Designing an antibody against an HMA domain

A lysine projecting from a helix, with hydrophobic side chains on either side, is the most distinctive residue of the site considered here. The target was an HMA domain-containing protein from Candidatus Uhrbacteria, and the binder was an antibody Fv. None of these antibodies was made or assayed, so all structures and binding effects are predictions.

Target: MLLNLLQQKKVRSHIPVQWVCIAAQFLSNNHMHDLIFNIKNLTCDACVKVSMITLRKLPGVTDVSVDISTGAARLTSEKLIHPNDVTEALKNKGYDVAF

Starting antibody: VH: EVKLEESGAELVRPGASVTLSCAASGYSSTSYTIHWVKQPPVGGLEWIGTLGFSKGAVAYNQNFKGRATLTADKSSSTAYMELRSLTSEDSAVYYCTRSDFRIVSFKESDVEDYWGQGTSVTVSS VL: DIQMTQSPSSLSASLGGKVTITCQSSQDIESILGWYQHKPGKGPRLLIHYASELAPDIPSRFSGSGSGRDYSFSISNLEPEDTATYYCLQEYSEAQTFGAGTKLELK

This is the structural model for those sequences.
């Protein structure tokens, strides 16, 4: 069990597995930052892929998700990313961003 | 879940045109991309063109520009490729492929790729 | 147009062995490259996308790596069903390009 890591020392043997899993996920999410925005000019497959790779290169980014039908995007990172950095990175590739 | 059915084999004369179809059933997305790919009897796969999820966004391989036209009818979930001015070099199996999109990410993706069974086109005099 | 140079054109390998196939693009394609398996009578099957990410339900004995212009694809623990032709595909530009393909035969 994942709580086995906590239960390995007997001290944590009474903590439910789902509580350990929730706490681990919660701690991970609390150290992660989400930036939500819209990418305006996604008109083709290559456009989407280039946009996602460009954003993934920003320091600390761990994932990028895009709803292709709306352009709604989420940038997940280990450190804060300033919206201007997103705007500049995508503008250099020819895409507009709205926050 | 989505199945692509391509039109049947074609036997045509040089100089003629052919229109191949690719019908989707089990349709689950309004955002998709259609690609057409050629497999000649000798040699490797050759990308022909892409009809993107935005209307009018079509890209063609330079070798097929002016001879290929990609269209789609969303009401019937059917994509079409017209190939004109056929020569023996156009004898090949032609595949359609469809990528259905909802949300794309590096960690999780709702992208589903579907391939047709291929359509054989034979160009002979 | 972006050119893709795939090597080798053919391979023979033993069951349980490992093979490596390479693709080089004529320009930086930023890891926007897929690897496909193609068997006669079937449509191609996506194995790897974004140069190194396994497609859903693809075994980890398939792997990919590379960046910029240079990309590699490997199959370890070769099985009889791995007999196929393998292709790289760049999707960086709207005008996509396949490599010429690598025919793999198992002995």
């Amino acid at each position: 069990m994942l709580l086995n890591l906590l239960q390995q020392k007997k001290v944590r043997s009474h903590i439910p597995v789902q509580w350990v899993c929730i706490a681990a996920q919660f701690l991970s999410n609390n150290h992660m930052h989400d930036l939500i925005f819209n990418i305006k000019n996604l008109t083709c497959d290559a456009c989407v892929k280039v946009s996602m790779i460009t954003l993934r290169k920003l320091p600390g980014v761990t994932d990028v998700s895009v709803d292709i039908s709306t352009g709604a995007a989420r940038l997940t990172s280990e450190k804060l990313i300033h919206p201007n950095d997103v705007t500049e990175a995508l503008k250099n590739k020819g895409y507009d961003v709205a926050f | 879940e989505v199945k692509l059915e391509e039109s049947g084999a074609e036997l045509v004369r040089p100089g003629a045109s052919v229109t191949l179809s690719c019908a989707a059933s089990g349709y689950s997305s309004t955002s998709y991309t259609i690609h057409w790919v050629k497999q000649p009897p000798v040699g490797g796969l050759e990308w022909i063109g892409t009809l993107g999820f935005s209307k009018g966004a079509v890209a063609y391989n330079q070798n097929f520009k002016g001879r290929a036209t990609l269209t789609a009818d969303k009401s019937s979930s059917t994509a079409y490729m017209e190939l004109r001015s056929l020569t023996s070099e156009d004898s090949a199996v032609y595949y359609c492929t469809r990528s259905d999109f909802r949300i794309v990410s590096f960690k999780e993706s709702d992208v589903e790729d579907y391939w047709g069974q291929g359509t054989s086109v034979t160009v002979s005099s | 147009d972006i050119q893709m140079t795939q090597s080798p054109s053919s391979l023979s390998a033993s069951l349980g062995g490992k093979v490596t196939i390479t693709c080089q693009s004529s320009q930086d394609i930023e890891s926007i490259l897929g690897w496909y398996q193609h068997k006669p009578g079937k449509g191609p099957r996506l194995l790897i996308h974004y140069a190194s990410e396994l497609a859903p339900d693809i075994p980890s004995r398939f792997s990919g790596s590379g960046s910029g212009r240079d990309y590699s694809f490997s199959i370890s623990n070769l099985e009889p069903e791995d007999t196929a032709t393998y292709y790289c595909l760049q999707e960086y530009s709207e005008a996509q390009t396949f490599g010429a393909g690598t025919k793999l035969e198992l002995k």

Heavy- and light-chain residues are prefixed H: and L:, target residues have no prefix, and numbering is sequential along each chain.

The lysine, Lys49, formed a salt bridge with L:Glu91 and lay against L:Ile32 and L:Tyr50. CDR-H3 ran along the target strand from Asp63 to Asp67, while CDR-H2 met the loop around Thr43. The starting antibody served as the first lead.

H:His35Gln + L:Tyr50Thr was predicted to impair binding. H:His35 had only grazed Asp45, whereas the CDR-L2 tyrosine had covered Lys49 and Ile53. Threonine is probably too short to do the same, but the variant had no reliable pose, and the two mutations could not be separated.

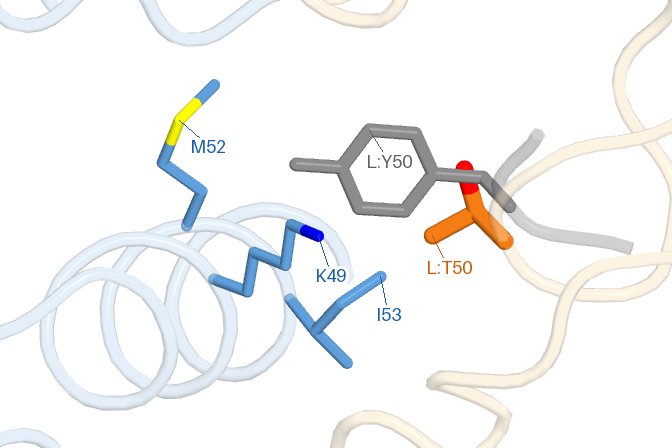
L:Tyr50Thr beside Lys49, Met52 and Ile53, with the old side chain gray, the new one orange and target residues blue. The close-ups each come from a single predicted structure, whose polar contacts are dashed; the text goes by what most predictions agree on, which may be fewer bonds.

H:His35Phe + H:Ala57Gln + H:Lys107Ser + L:Ile32Val left predicted affinity about level. The glutamine rested on Thr43 and the serine hydrogen-bonded to Asp63, while the phenylalanine made no lasting contact. The smaller valine kept Lys49 and Ile53 but lost Val50. Gains and losses may have cancelled, and the lead stayed.

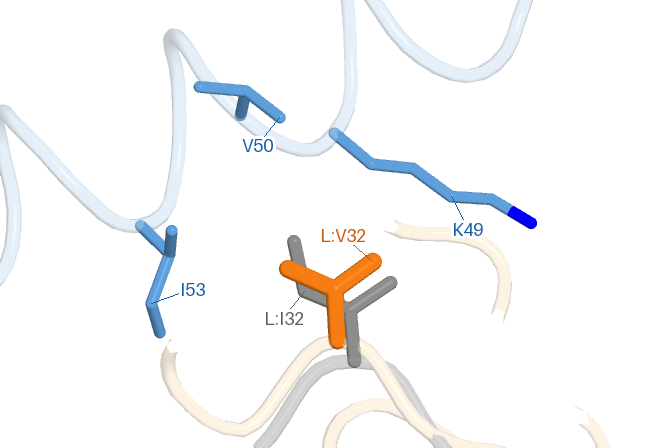
L:Ile32Val with Lys49, Val50 and Ile53.

With H:His35Pro + H:Phe53Val + H:Arg102Phe + L:Tyr92Phe, computed binding went down sharply, and no dependable pose emerged. H:Phe53 had contacted Leu42, Thr43, Cys44, Val48 and Ile68, H:Arg102 had paired its backbone with Ile68, and L:Tyr92 had lain on Val50. Lost packing or a proline disturbing the antibody fold could have contributed, but no mutation could be singled out.

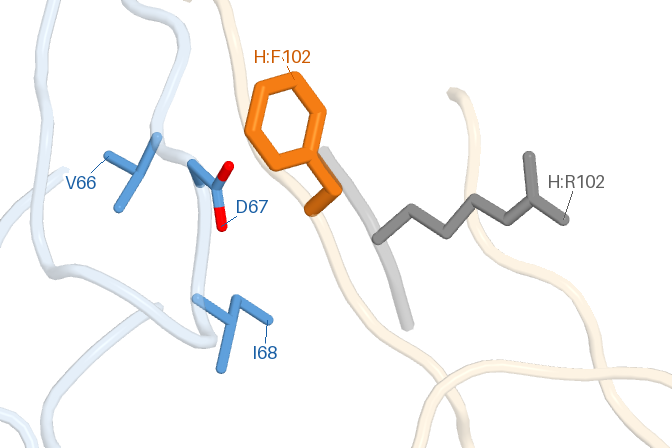
H:Arg102Phe near Val66, Asp67 and Ile68, with the variant overlaid on the earlier pose.

L:Glu91Asp was predicted to bind worse. The CDR-L3 glutamate had both packed against Lys49 and paired with its charge. Aspartate keeps the charge but is one methylene shorter, which suggests that reach mattered, although the variant's pose was too uncertain to confirm this.

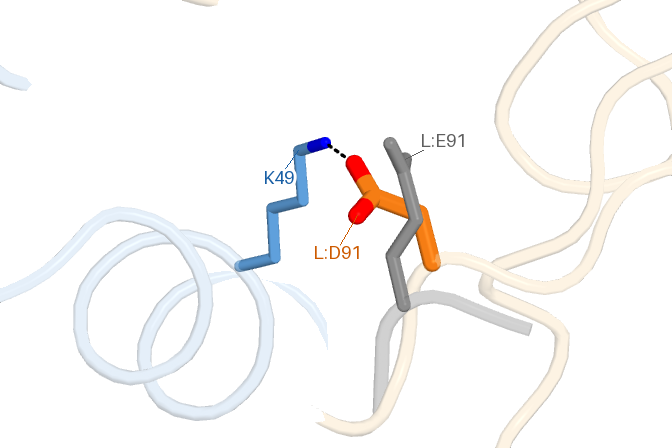
L:Glu91Asp beside Lys49.

Predicted affinity fell steeply for H:Phe53Arg + L:Ile32Gln. Both original residues had met hydrophobic surface, the phenylalanine around Val48 and Ile68, and the isoleucine at Val50 and Ile53. Burying charged or polar groups there would plausibly be costly, but no trustworthy pose was available to show it.

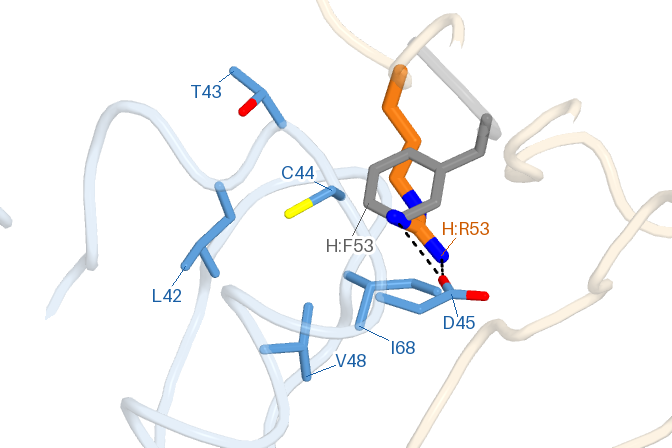
H:Phe53Arg among Leu42, Thr43, Cys44, Asp45, Val48 and Ile68.

H:Ile103Trp + H:Ser105Phe + L:Tyr50Met + L:Glu91Ala was predicted to diminish binding greatly and could not be placed reliably. Large rings replaced the CDR-H3 residues lying on Asp67 and Ser65, while Lys49 lost both its tyrosine cover and its acidic partner. Either crowding at the strand or the losses at the lysine could explain the result.

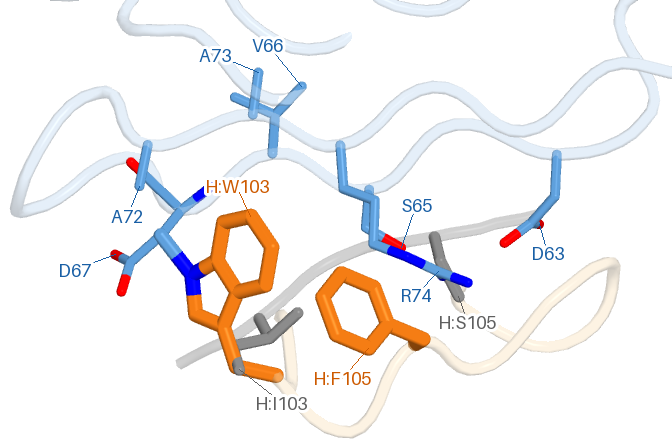
H:Ile103Trp + H:Ser105Phe near Asp63, Ser65, Val66 and Asp67.

For H:Ser105Thr + H:Phe106Leu + L:Glu53Arg + L:Glu91Asp, computed binding dropped a long way, leaving the pose unresolved. The heavy-chain mutations altered residues touching Ser65 and the patch around Met52. L:Glu53 had formed a salt bridge with Arg56, which an arginine would be expected to repel. The variant also carried L:Glu91Asp, already unfavorable alone.

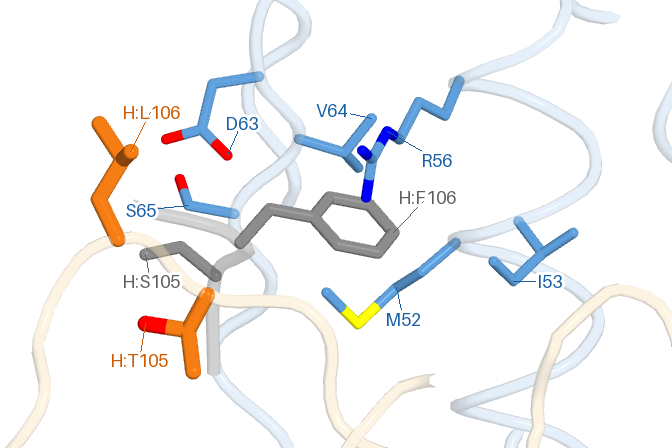
H:Phe106Leu + H:Ser105Thr near Met52, Ile53, Arg56, Val64 and Ser65, with the variant overlaid on the earlier pose.

L:Tyr92Ile + L:Ser93Asn made little difference to predicted binding. The isoleucine only brushed Ala46 and Val50, where tyrosine had packed on Val50, and the asparagine skimmed Ala46 as serine had. Elsewhere, contacts with Leu42 and Cys44 disappeared, as did the salt bridge from L:Glu30 to Lys57. These contacts appeared dispensable, but the lead was unchanged.

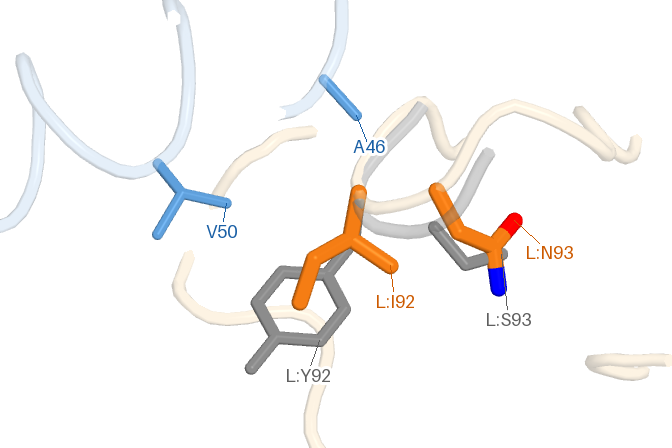
L:Tyr92Ile + L:Ser93Asn beside Ala46 and Val50.

H:Tyr32Phe + H:Gly52Leu + H:Phe53Pro + H:Phe101Leu was predicted to improve binding and became the current lead. The pose shifted. H:Pro53 made no stable contact, but H:Leu52 packed on Thr43 and Ile68, apparently taking over part of the old phenylalanine's role. H:Leu101 retained Asp45 and Ile68, and H:Phe32 lightly touched Ile68.

New hydrogen bonds joined H:Ser31 to Asp67, H:Ser54 to Ser69 and H:Lys55 to the Leu42 backbone. CDR-H3 gave up some contacts with Asp67 and Ile68, including the backbone bond from H:Arg102. The gain belonged to the combination, perhaps through a better fit against the target's loops.

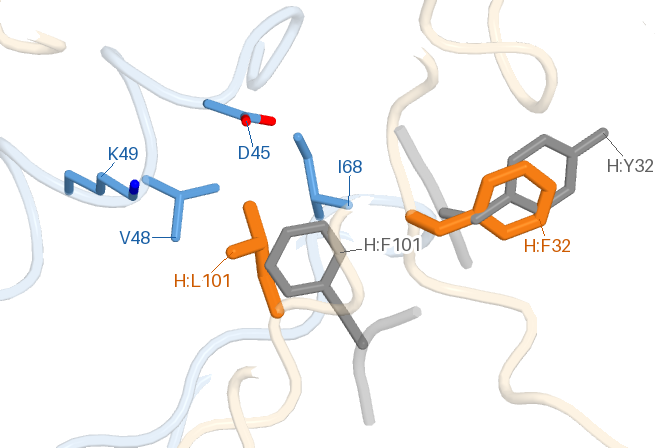
H:Phe101Leu + H:Tyr32Phe near Asp45, Val48, Lys49 and Ile68, with the old binder overlaid on the new pose.

Predicted affinity rose with H:Ile103Asn + H:Val111Glu, and both were carried forward. In the shifted pose, H:Ile103 had leaned on Met52, whereas the asparagine formed a backbone hydrogen bond with Val66. Since this bond did not involve the side chain, the mutation may have helped CDR-H3 settle along the strand. Neither residue at H:111 held a steady contact, and each mutation's share remained unknown.

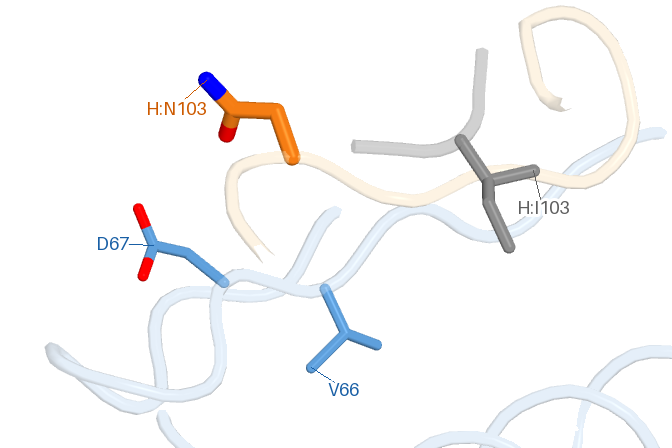
H:Ile103Asn beside Val66 and Asp67, with the old binder overlaid on the new pose.

H:Phe106Leu, now tried alone, left computed binding essentially unchanged and was not kept. Leucine retained Met52, Arg56 and the backbone bond to Asp63, lost Ile53, and added a backbone bond with Val64. In this pose, an aliphatic side chain seemed to serve as well as a ring.

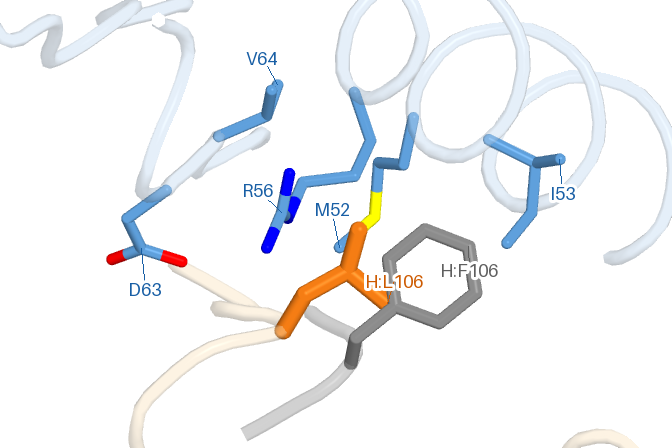
H:Phe106Leu with Met52, Ile53, Arg56, Asp63 and Val64.

H:Arg102Ala + H:Ser105Tyr + H:Lys107Arg + L:Ile32Tyr was predicted to bind far worse than the current lead. The original residues had touched Asp67, Ser65, Asp63 and the helix around Lys49, respectively. Alanine removed a positive charge beside an acid, and the tyrosines may have crowded the strand and helix. Without a credible pose, these remained possibilities.

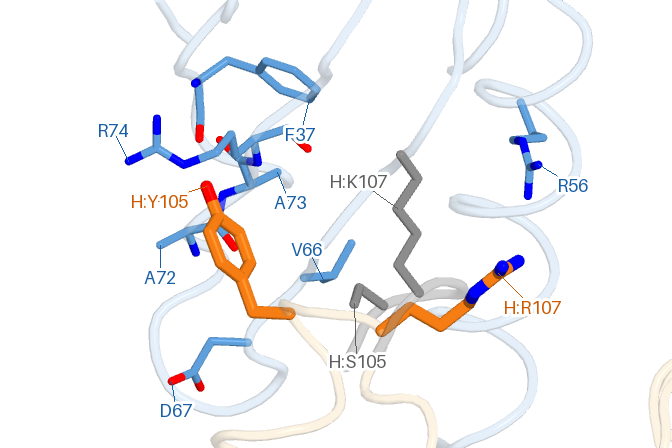
H:Ser105Tyr + H:Lys107Arg near Arg56, Val66, Asp67 and Arg74, with the variant overlaid on the earlier pose.

Predicted affinity held roughly steady with L:Gln96Val, and the lead stayed. The glutamine had been at the fringe of Asp45 and the valine made no persistent contact, so there was probably little to lose.

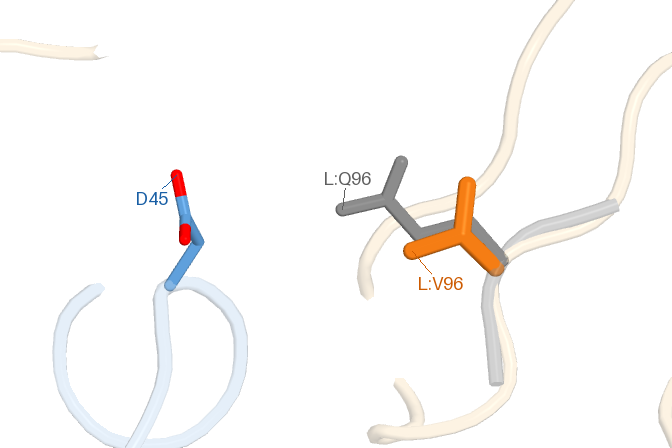
L:Gln96Val near Asp45.

H:Ser31Asn + H:Lys55Pro was predicted to impair binding severely. The serine had hydrogen-bonded to Asp67 and Ser69, whereas asparagine merely rested on Ser69. The lysine had bonded to the backbones of Leu42 and Ile68, but proline, which has no hydrogen-bond donor, lost touch with the target. H:Thr33 and H:His35 also lost their hydrogen bonds to Asp45, and H:Leu52 exchanged Ile68 for Cys44. The collapse of this polar network was the likely cause.

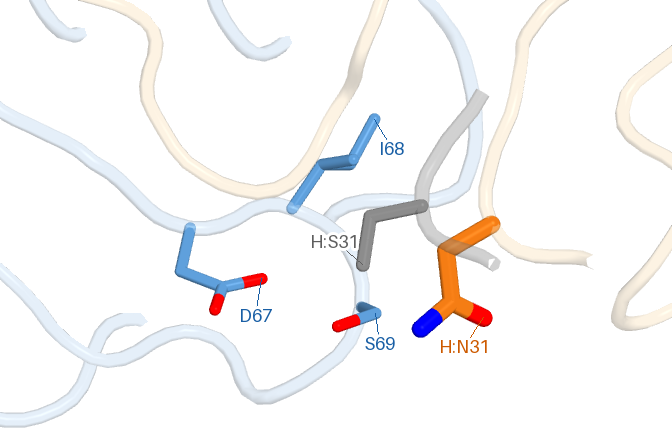
H:Ser31Asn beside Asp67, Ile68 and Ser69.

H:Ser99Val was predicted to boost binding and became the current lead. Both residues only grazed Asp45, so direct contacts did not explain the gain. Farther along CDR-H3, H:Lys107 gained packing on Thr62, hinting that the branched valine adjusted the loop from its base.

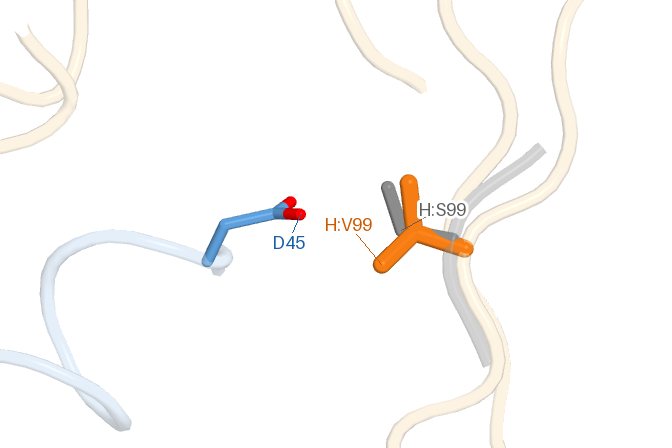
H:Ser99Val near Asp45.

The best design overall thus carried H:Tyr32Phe + H:Gly52Leu + H:Phe53Pro + H:Ser99Val + H:Phe101Leu + H:Ile103Asn + H:Val111Glu, with the light chain unchanged. It was predicted to bind far better than the starting antibody. In its confidently modelled interface, H:Glu111 joined L:Glu91 in forming a salt bridge with Lys49.

Final antibody: VH: EVKLEESGAELVRPGASVTLSCAASGYSSTSFTIHWVKQPPVGGLEWIGTLLPSKGAVAYNQNFKGRATLTADKSSSTAYMELRSLTSEDSAVYYCTRVDLRNVSFKESDEEDYWGQGTSVTVSS VL: DIQMTQSPSSLSASLGGKVTITCQSSQDIESILGWYQHKPGKGPRLLIHYASELAPDIPSRFSGSGSGRDYSFSISNLEPEDTATYYCLQEYSEAQTFGAGTKLELK

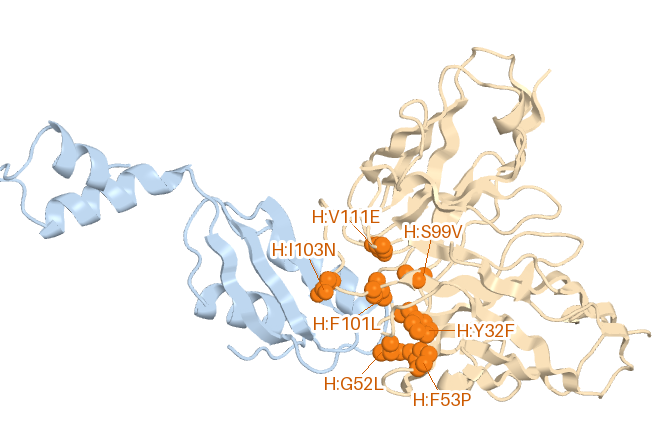
The final complex, with the target pale blue, the binder pale orange and side chains that differ from the start as orange spheres.

On the target helix, the predictions favored an acid long enough to reach Lys49, with glutamate at L:91 the clearest single requirement. The best design also kept L:Glu53 opposite Arg56, and nonpolar or aromatic packing from L:Ile32, L:Tyr50 and H:Phe106, although leucine was tolerated at H:106.

Along the strand, they favored backbone pairing with CDR-H3 and a small residue at H:105. At the loops, they favored leucines at H:52 and H:101 against Ile68, surrounded by hydrogen bonds from H:Ser31, H:Thr33, H:His35 and H:Lys55. Valine was preferred to serine at H:99.

The changes to avoid were shortening L:Glu91 and replacing H:Ser31 and H:Lys55 together. Rings at H:105, glutamine or tyrosine at L:32, loss of L:Tyr50 and a positive charge facing Arg56 also accompanied weaker predicted binding, though only in combination with other mutations.